The target is the chemotaxis protein methyltransferase CheR from Burkholderiales, possibly a single domain of it.

Target sequence: MGVEGMQAQAAGDLVVLVVDDNVDAADSLRCLLELLGCTAVTAYDGPSAVQLAAQARVQLAIIDLDLPGFDGCEVLRRLKSDASLAPERAVCLTGQGRSADRQRCLNAGFDEFWSKPLKMTDLSRALVSSQEAMRARLGQRGAVVLDADATERAR

Starting nanobody binder, numbered sequentially along the chain: QVQLQESGGGLEQAGDSLRLSCAASGLTSDFFAIGWFRQAPGKEREFVAYINWSINKPYYTNSVKGRFTISRDNAKNTVYLQMNSLKPEDTAVYYCARGDFVIFTSKPEDYDYWGQGTQVTVSS

Backbone model:
Amino acid sequence: MGVEGMQAQAAGDLVVLVVDDNVDAADSLRCLLELLGCTAVTAYDGPSAVQLAAQARVQLAIIDLDLPGFDGCEVLRRLKSDASLAPERAVCLTGQGRSADRQRCLNAGFDEFWSKPLKMTDLSRALVSSQEAMRARLGQRGAVVLDADATERAR
Amino acid sequence: QVQLQESGGGLEQAGDSLRLSCAASGLTSDFFAIGWFRQAPGKEREFVAYINWSINKPYYTNSVKGRFTISRDNAKNTVYLQMNSLKPEDTAVYYCARGDFVIFTSKPEDYDYWGQGTQVTVSS
Repeated sequence: MGVEGMQAQAAGDLVVLVVDDNVDAADSLRCLLELLGCTAVTAYDGPSAVQLAAQARVQLAIIDLDLPGFDGCEVLRRLKSDASLAPERAVCLTGQGRSADRQRCLNAGFDEFWSKPLKMTDLSRALVSSQEAMRARLGQRGAVVLDADATERAR
Repeated sequence: QVQLQESGGGLEQAGDSLRLSCAASGLTSDFFAIGWFRQAPGKEREFVAYINWSINKPYYTNSVKGRFTISRDNAKNTVYLQMNSLKPEDTAVYYCARGDFVIFTSKPEDYDYWGQGTQVTVSS
């Protein structure tokens, strides 16, 4: 799937949470996500990120590790502590690639760890993965209902 | 491959205007950023202005806000830096730089490709 296809159609249903205390970086990512057809919500600190996640079902969270208040790992822990807040996928974005930071983020439940600056290839792959996960969850919900009915009838 | 060439530098008086150009070649995607940086003698290279090519949204260092404007021309694959109300402190070699990234950064080490630089000198 090309980037142009993402811009036109593929990302239209995704809600993406962006958390970065650098306002210009967060806002530039929000603008790009909107150009690609996503709904993007931005927060500039940990507590605001948790509040925003409570207001919308987030499919993908892109969270800077270094945040004022509590860090990006703590943000994700709080989101995952409540199934209604948990994003389907979470990416840690960091200016430092230290192995201790990567292990902390893995332990917190991040799916991926990217070094700044954010590359379009990484973003595009994450958006496609999130779209596919969302479609699969919706299809599995329908298939489970159909499978249960079909199994009962066949018996 | 990406190649960048600055032009438009020169000697100006305080209060004058000057427009720098950054011609880019070898572009294979619309998802990149162009930054302008400058380096005065004895100082480190510092951020001046940034534009994301796809979004066409500029960012500026505080000392140039309201005086400098970055813009792009898609047809010519060129980025411009319009520098108005020049001050002696603007004297520097100006570099354009490109990075294959999609969010704002002012760090020179994040940019992959650099032009050779063009001198701007502003006399008092």

All structures and binding changes here are computed predictions, and none has been measured.

Is the binder mutation S54A predicted to damage binding to the target? It isn't; predicted binding improves, and S54A is carried forward. In CDR2, S54 only grazes the target's L35, while alanine grazes both L32 and L35. The pose also shifts: the binder's I55 and K57 take over from Y59 in engaging the target's S28, and its I103 leaves target L29. Dropping a hydroxyl may suit the nearby leucines, though the shift could matter as much.

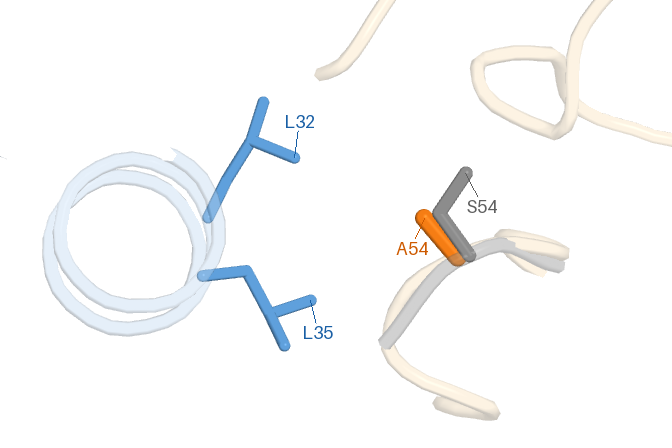
S54A beside target L32 and L35, with the old side chain gray, the new one orange and target residues blue, as in all the close-ups. These views use one predicted model apiece and draw its polar contacts as dashes; the text counts only contacts that most of the models share.

Would the Y59F variant be expected to bind less well than the parent sequence, the best design so far? Yes, weaker binding is predicted, so Y59 stays. This CDR2 tyrosine lightly touches the target's D24 and S28, whereas phenylalanine rests against D24 alone. The tyrosine hydroxyl may suit this polar patch better than a bare ring does.

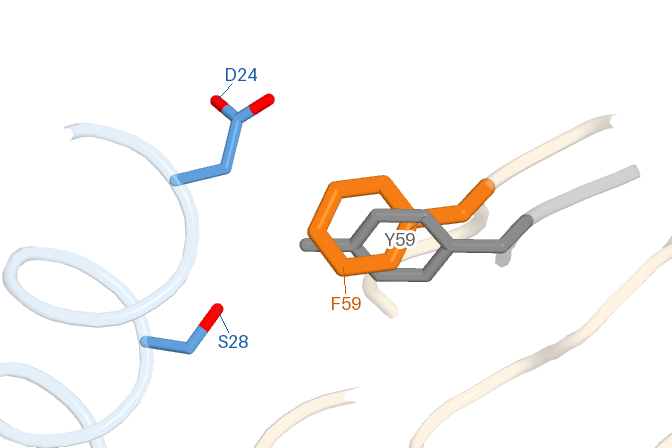
Y59F with target D24 and S28.

In what direction, if any, would F31L with I103W move predicted binding? Downward, and neither is kept. In CDR1, F31 lies against the target's L32, L36 and M120, but leucine reaches only M120. In CDR3, tryptophan keeps the contacts of I103 with target A25 and L118 and adds K116. The binder's D100 also gains a hydrogen bond to target T121, and its V102 meets L29. Lost hydrophobic cover at 31 or excess bulk at 103 could outweigh these gains.

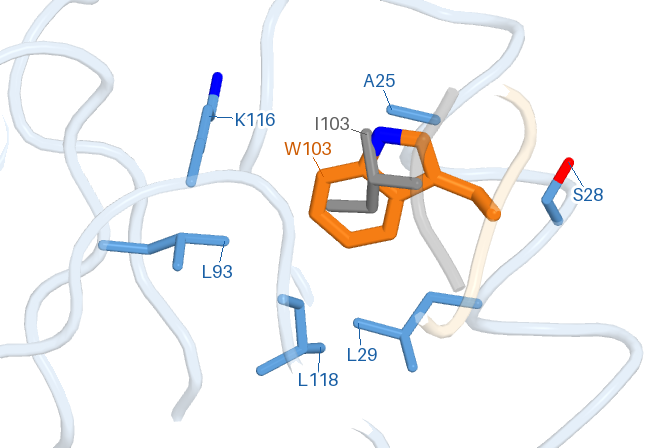
I103W among target A25, L29, K116 and L118.

Do F31Y and V102F together reduce the binder's predicted affinity? Yes, they reduce it, and the pair is dropped. Y31 keeps the target's L32 and M120 and trades L36 for V3. In CDR3, V102 nestles against target L32, L118 and M120 and makes a backbone-to-backbone hydrogen bond with L118. Phenylalanine loses that bond and merely brushes L118, suggesting that the ring does not fit. The binder's I55 also loses target L32, and its K57 loses the hydrogen bond to S28.

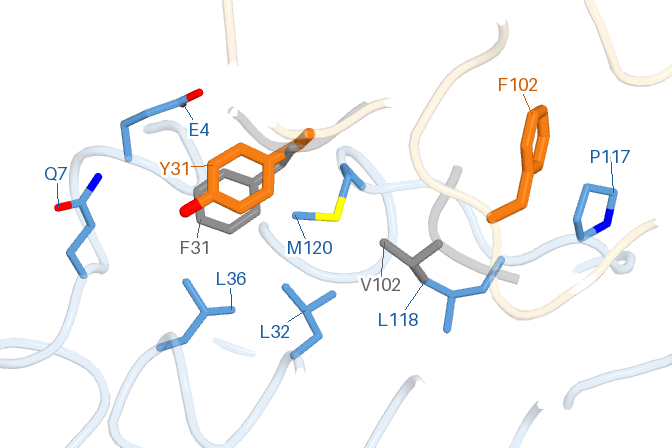
F31Y and V102F with target E4, L32, L36, L118 and M120.

Does F31Y with I103V leave predicted binding better or worse than in the parent sequence? Better, and both are carried forward. Y31 again trades the target's L36 for V3, while the smaller V103 keeps target A25 and L118 and adds L29. The pose shifts, so that the binder's Y59 replaces I55 and K57 at target S28, hydrogen bonding to its backbone, and K57 moves against C31. Neither mutation can take sole credit, but the presence of Y31 here points to V102F as the likely liability in the previous round.

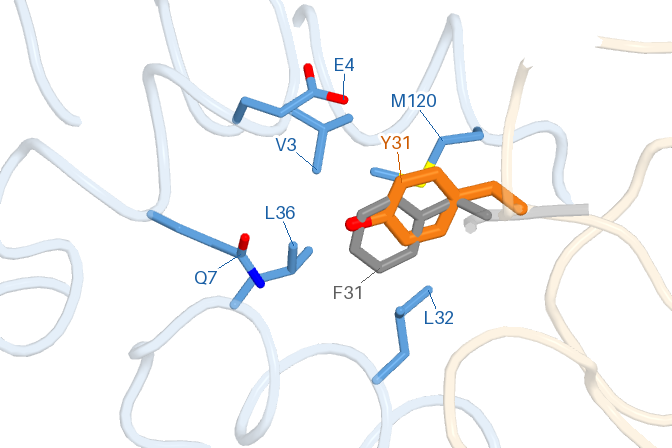
F31Y with target V3, E4, L32, L36 and M120.

Is F104L expected to damage binding? It is; predicted binding suffers, and F104 stays. This CDR3 ring lies against the target's D24, while its backbone hydrogen bonds to S28. Leucine holds no lasting contact, and in CDR2, I55 and K57 displace Y59 from target S28. The broad ring may be what positions the backbone for its hydrogen bond.

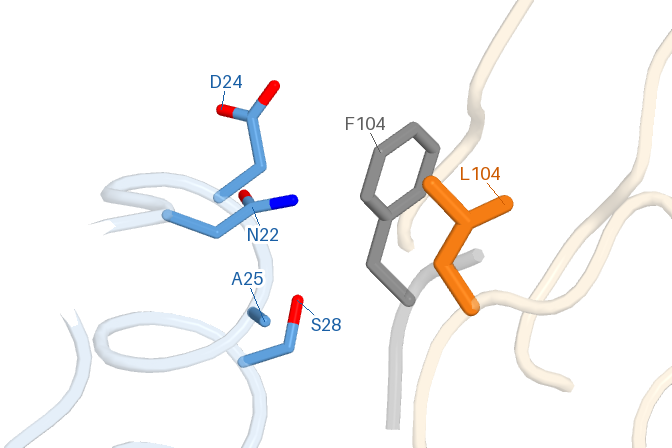
F104L near target N22, D24, A25 and S28.

Would the variant with I55A and F101Y be predicted to bind less well than the parent sequence? Yes, much weaker binding is expected, and both are discarded. In CDR2, I55 covers C31 and L32 on a target helix, whereas alanine only skims L35. In CDR3, residue 101 rests on target P117 with either ring. The lost hydrophobic packing at 55 is the more visible cause, although a cost from the new hydroxyl cannot be excluded.

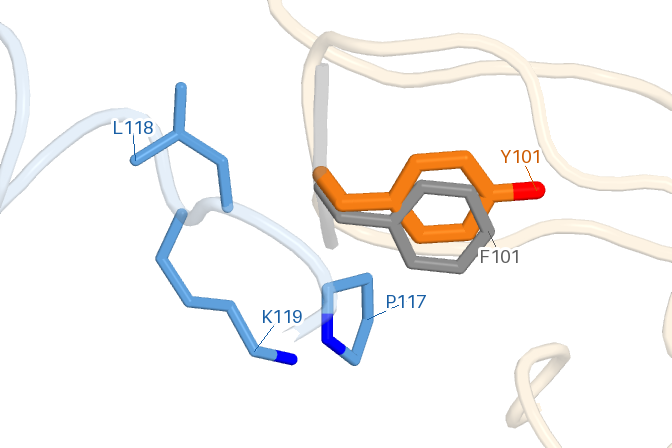
F101Y beside target P117, L118 and K119.

In what direction, if any, would P58T with Y111F move predicted binding? Upward, and both join the parent sequence. Neither position, 58 in CDR2 or 111 in CDR3, has a lasting target contact before or after. Elsewhere, the binder's I55 gains target S28 and its V102 gains K119, while K57 leaves C31 and Y59 leaves S28. The contacts do not clearly explain the gain, which may come indirectly from how the loops settle.

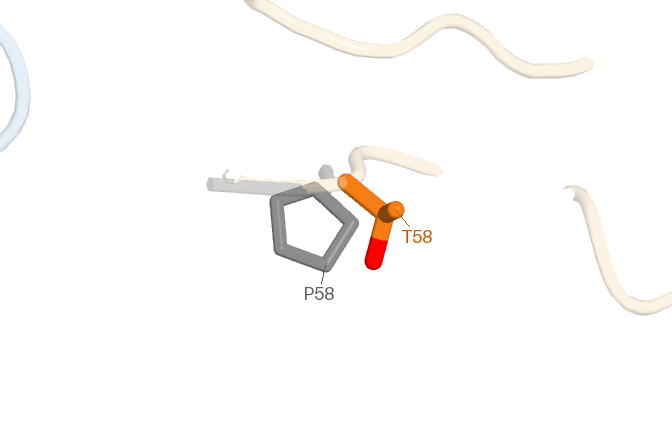
P58T, with no target residue close enough to be drawn.

Do Y59R and D112E together reduce predicted affinity? Yes, they reduce it sharply, and neither is kept. R59 forms a salt bridge with the target's D24, where tyrosine simply packed. In CDR3, E112 forms one with target K119, which aspartate scarcely reached, and the binder's Y31 picks up L36. However, the binder's V102 loses K119 and its F104 loses the backbone hydrogen bond to S28. Exposed charge pairs compete with water and may not repay a disturbance to the seating of CDR3.

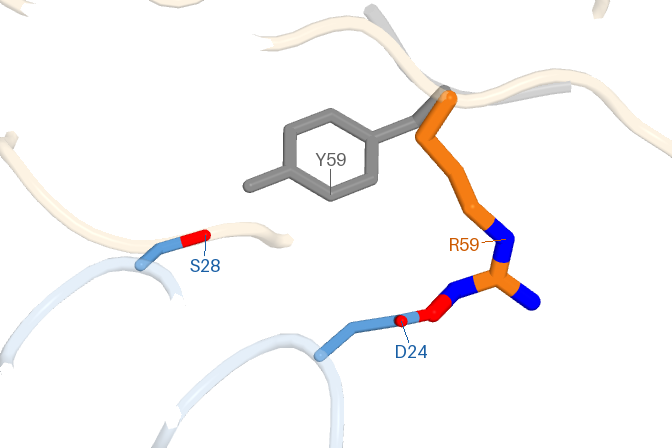
Y59R with target D24 and S28.

Does V102Q with F104K leave predicted binding better or worse? Far worse, so the parent sequence stands. The variant cannot be placed reliably on the target, leaving its contacts unknown. In the parent sequence, V102 sits among the target's L32, L118, K119 and M120, and F104 lies on D24. A polar amide in that largely hydrophobic site and a flexible, charged chain in place of the ring are both plausible costs.

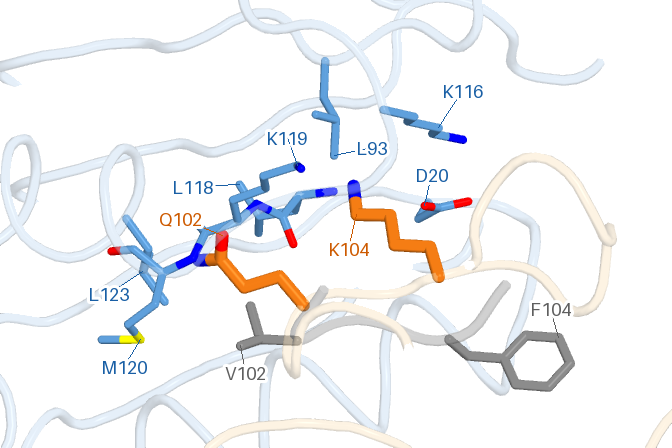
V102Q and F104K overlaid on the parent pose, with target residues including L118, K119 and M120.

Is V102L predicted to damage binding? It is; predicted binding suffers badly, and V102 stays. No dependable pose emerges, even though leucine is hydrophobic like valine. Greasiness alone is therefore not enough beside the target's L32, L118 and M120. The compact, beta-branched valine probably fits the space and favors the backbone shape that pairs with L118.

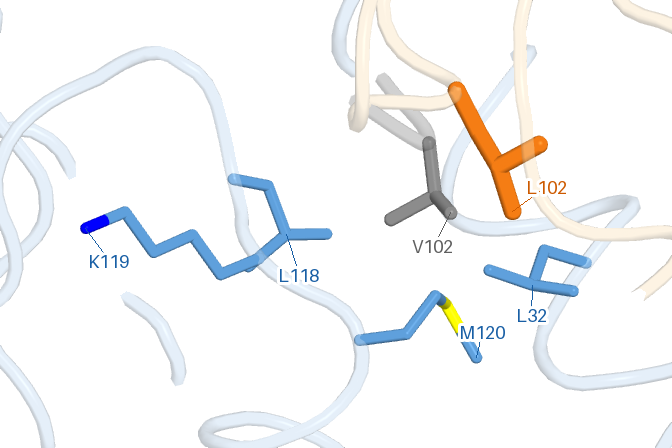
V102L among target L32, L118, K119 and M120.

Would the variant with V102I and V103L be expected to bind less well than the parent sequence? Yes, far weaker binding is predicted, and both valines stay. I102 preserves the backbone hydrogen bond to the target's L118 and the packing on L32 and L118, but loses K119 and M120. L103 keeps target A25 and L118 but loses L29. Each residue grows by a single carbon yet touches less, which suggests a tight fit, though their separate costs are unknown.

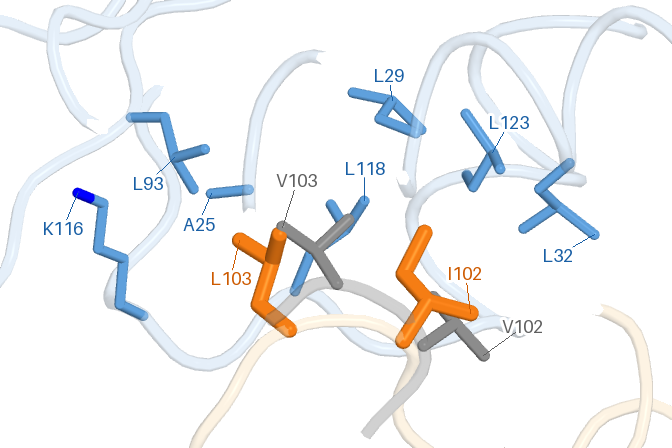
V102I and V103L with target A25, L29, L32 and L118.

In what direction, if any, would F101R move predicted binding? Steeply downward, so F101 is retained. Its ring rests on P117 in a target loop, a favorable pairing of an aromatic face with proline. With arginine, the predicted placement becomes too uncertain to read contacts from. Losing the ring probably hurts, and a positive charge near the target's K119 may add to the cost.

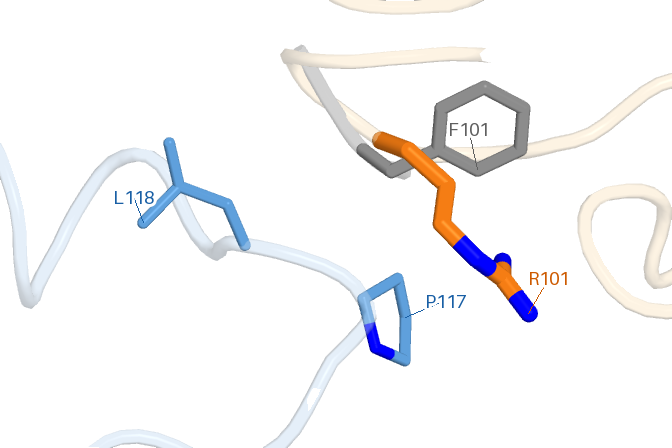
F101R beside target P117 and L118.

Do Y31I and D110N together reduce predicted affinity? Yes, they reduce it greatly, and both are dropped. In the parent sequence, Y31 spans the target's E4, L32 and M120, and D110 in CDR3 leans on P117. The variant has no trustworthy pose. Isoleucine may lack the reach of a ring, as leucine did at 31, but removing the charge at 110 could also contribute.

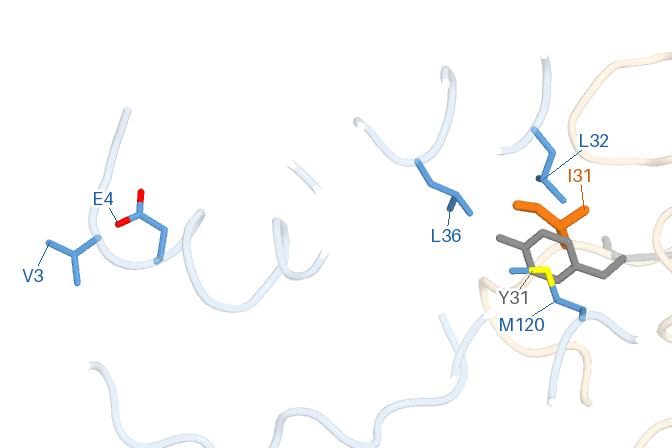
Y31I with target V3, E4, L32, L36 and M120.

Does D100A with V102A leave predicted binding better or worse? Much worse, and neither is carried forward. Again the binder has no reliable placement. D100 in CDR3 makes only glancing contact with the target's K119, whereas V102 is closely surrounded by target residues. Alanine at 102 probably leaves that site underfilled, although D100 might also help through its charge or by shaping the loop.

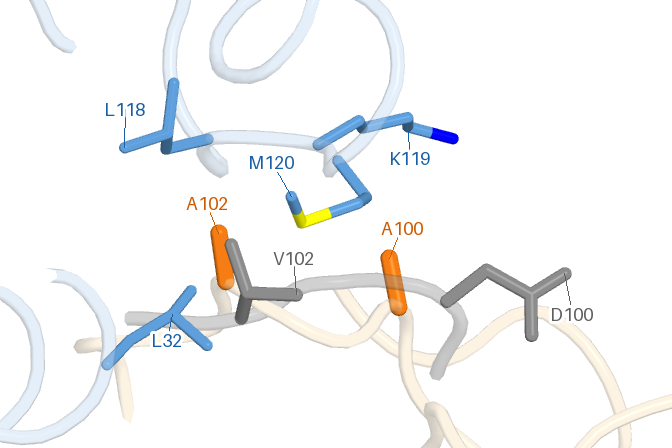
D100A and V102A overlaid on the parent pose, with target L32, L118, K119 and M120.

Is D110G expected to damage binding? It is; predicted binding suffers, and D110 stays. Aspartate sits against the target's P117, which glycine hardly reaches. The binder's D112 gains a salt bridge to target K119, but this does not compensate. Glycine probably costs packing and may also loosen CDR3.

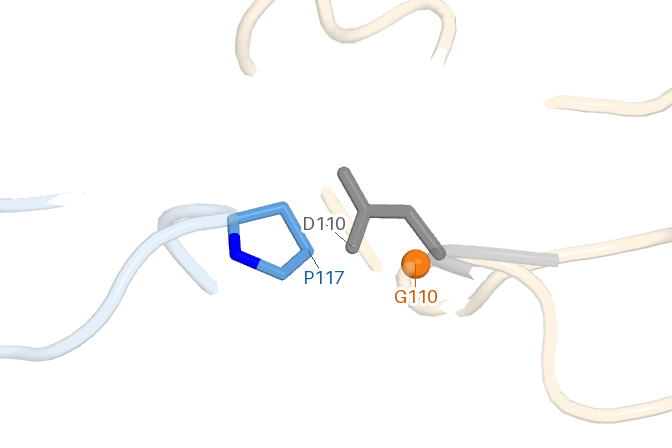
D110G beside target P117.

Would the variant with Y31D and F104R be predicted to bind less well than the parent sequence? Yes, much weaker binding is expected, and the pair is discarded. No credible pose is found once both rings give way to charges. D31 would bring an acid near the target's E4 and the hydrophobic L32 and M120. R104 might seem a match for target D24, but it gives up the ring that packs there. Either change could account for the loss.

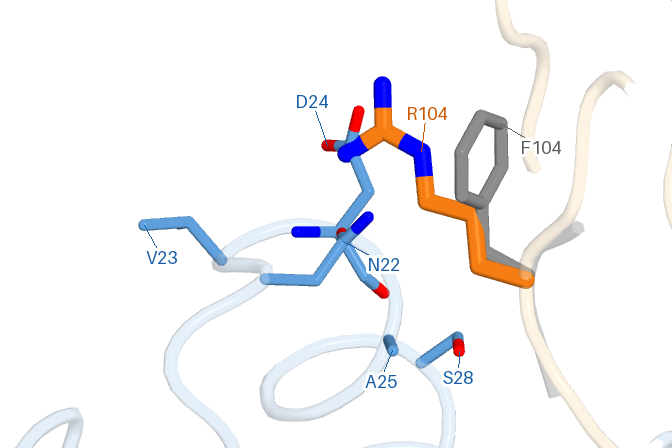
F104R overlaid on the parent pose, near target N22, D24, A25 and S28.

In what direction, if any, would D30T move predicted binding? In neither; it stays about where it was, and the parent sequence keeps D30. This CDR1 position makes no lasting target contact as aspartate or as threonine, which probably explains why it tolerates the exchange.

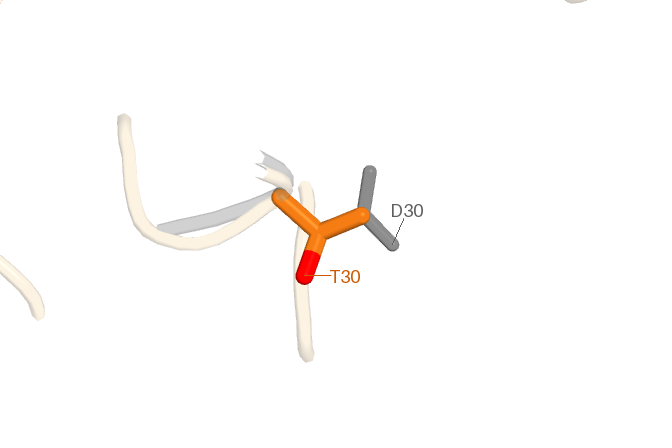
D30T, with no target residue near enough to be drawn.

The best design overall carries F31Y, S54A, P58T, I103V and Y111F. It is predicted to bind far better than the starting nanobody, with a confidently modelled interface.

Final sequence: QVQLQESGGGLEQAGDSLRLSCAASGLTSDYFAIGWFRQAPGKEREFVAYINWAINKTYYTNSVKGRFTISRDNAKNTVYLQMNSLKPEDTAVYYCARGDFVVFTSKPEDFDYWGQGTQVTVSS

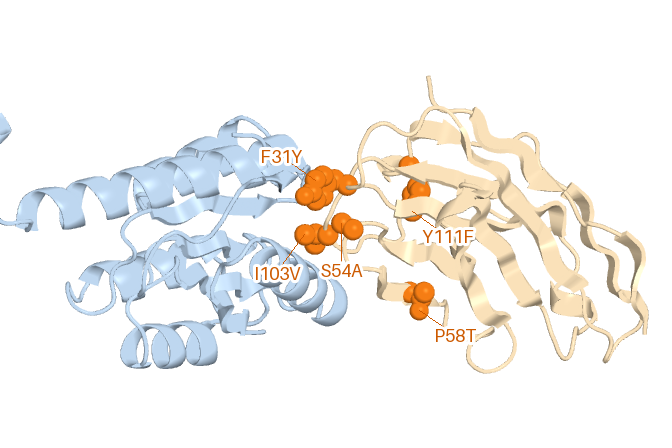
The whole final complex, with the target pale blue, the binder pale orange and the side chains that differ from the start as orange spheres.

The predictions favor a binder that fits closely against the target's helical surface from D24 to L32 and the nearby stretch from P117 to M120. CDR3 carries much of this interface. Position 102 appears to need valine, packed among target L32, L118, K119 and M120 with a backbone hydrogen bond to L118, since every variant that replaces it fares worse. A second valine at 103 suits target A25, L29 and L118. Phenylalanines flank the pair, with F101 on target P117 and F104 on D24, its backbone bonded to S28. D110 adds further packing on P117.

In the other loops, the predictions favor an aromatic residue at 31 across target L32 and M120, isoleucine at 55 against S28, C31 and L32, tyrosine at 59 beside D24, and alanine over serine at 54. T58 and F111 are favored as a pair, despite having no lasting target contact. The changes to avoid are resizing the valine at 102, enlarging the one at 103, trimming the side chains at 55 or 110, and replacing the interface rings with aliphatic or charged residues, even where a salt bridge seems within reach.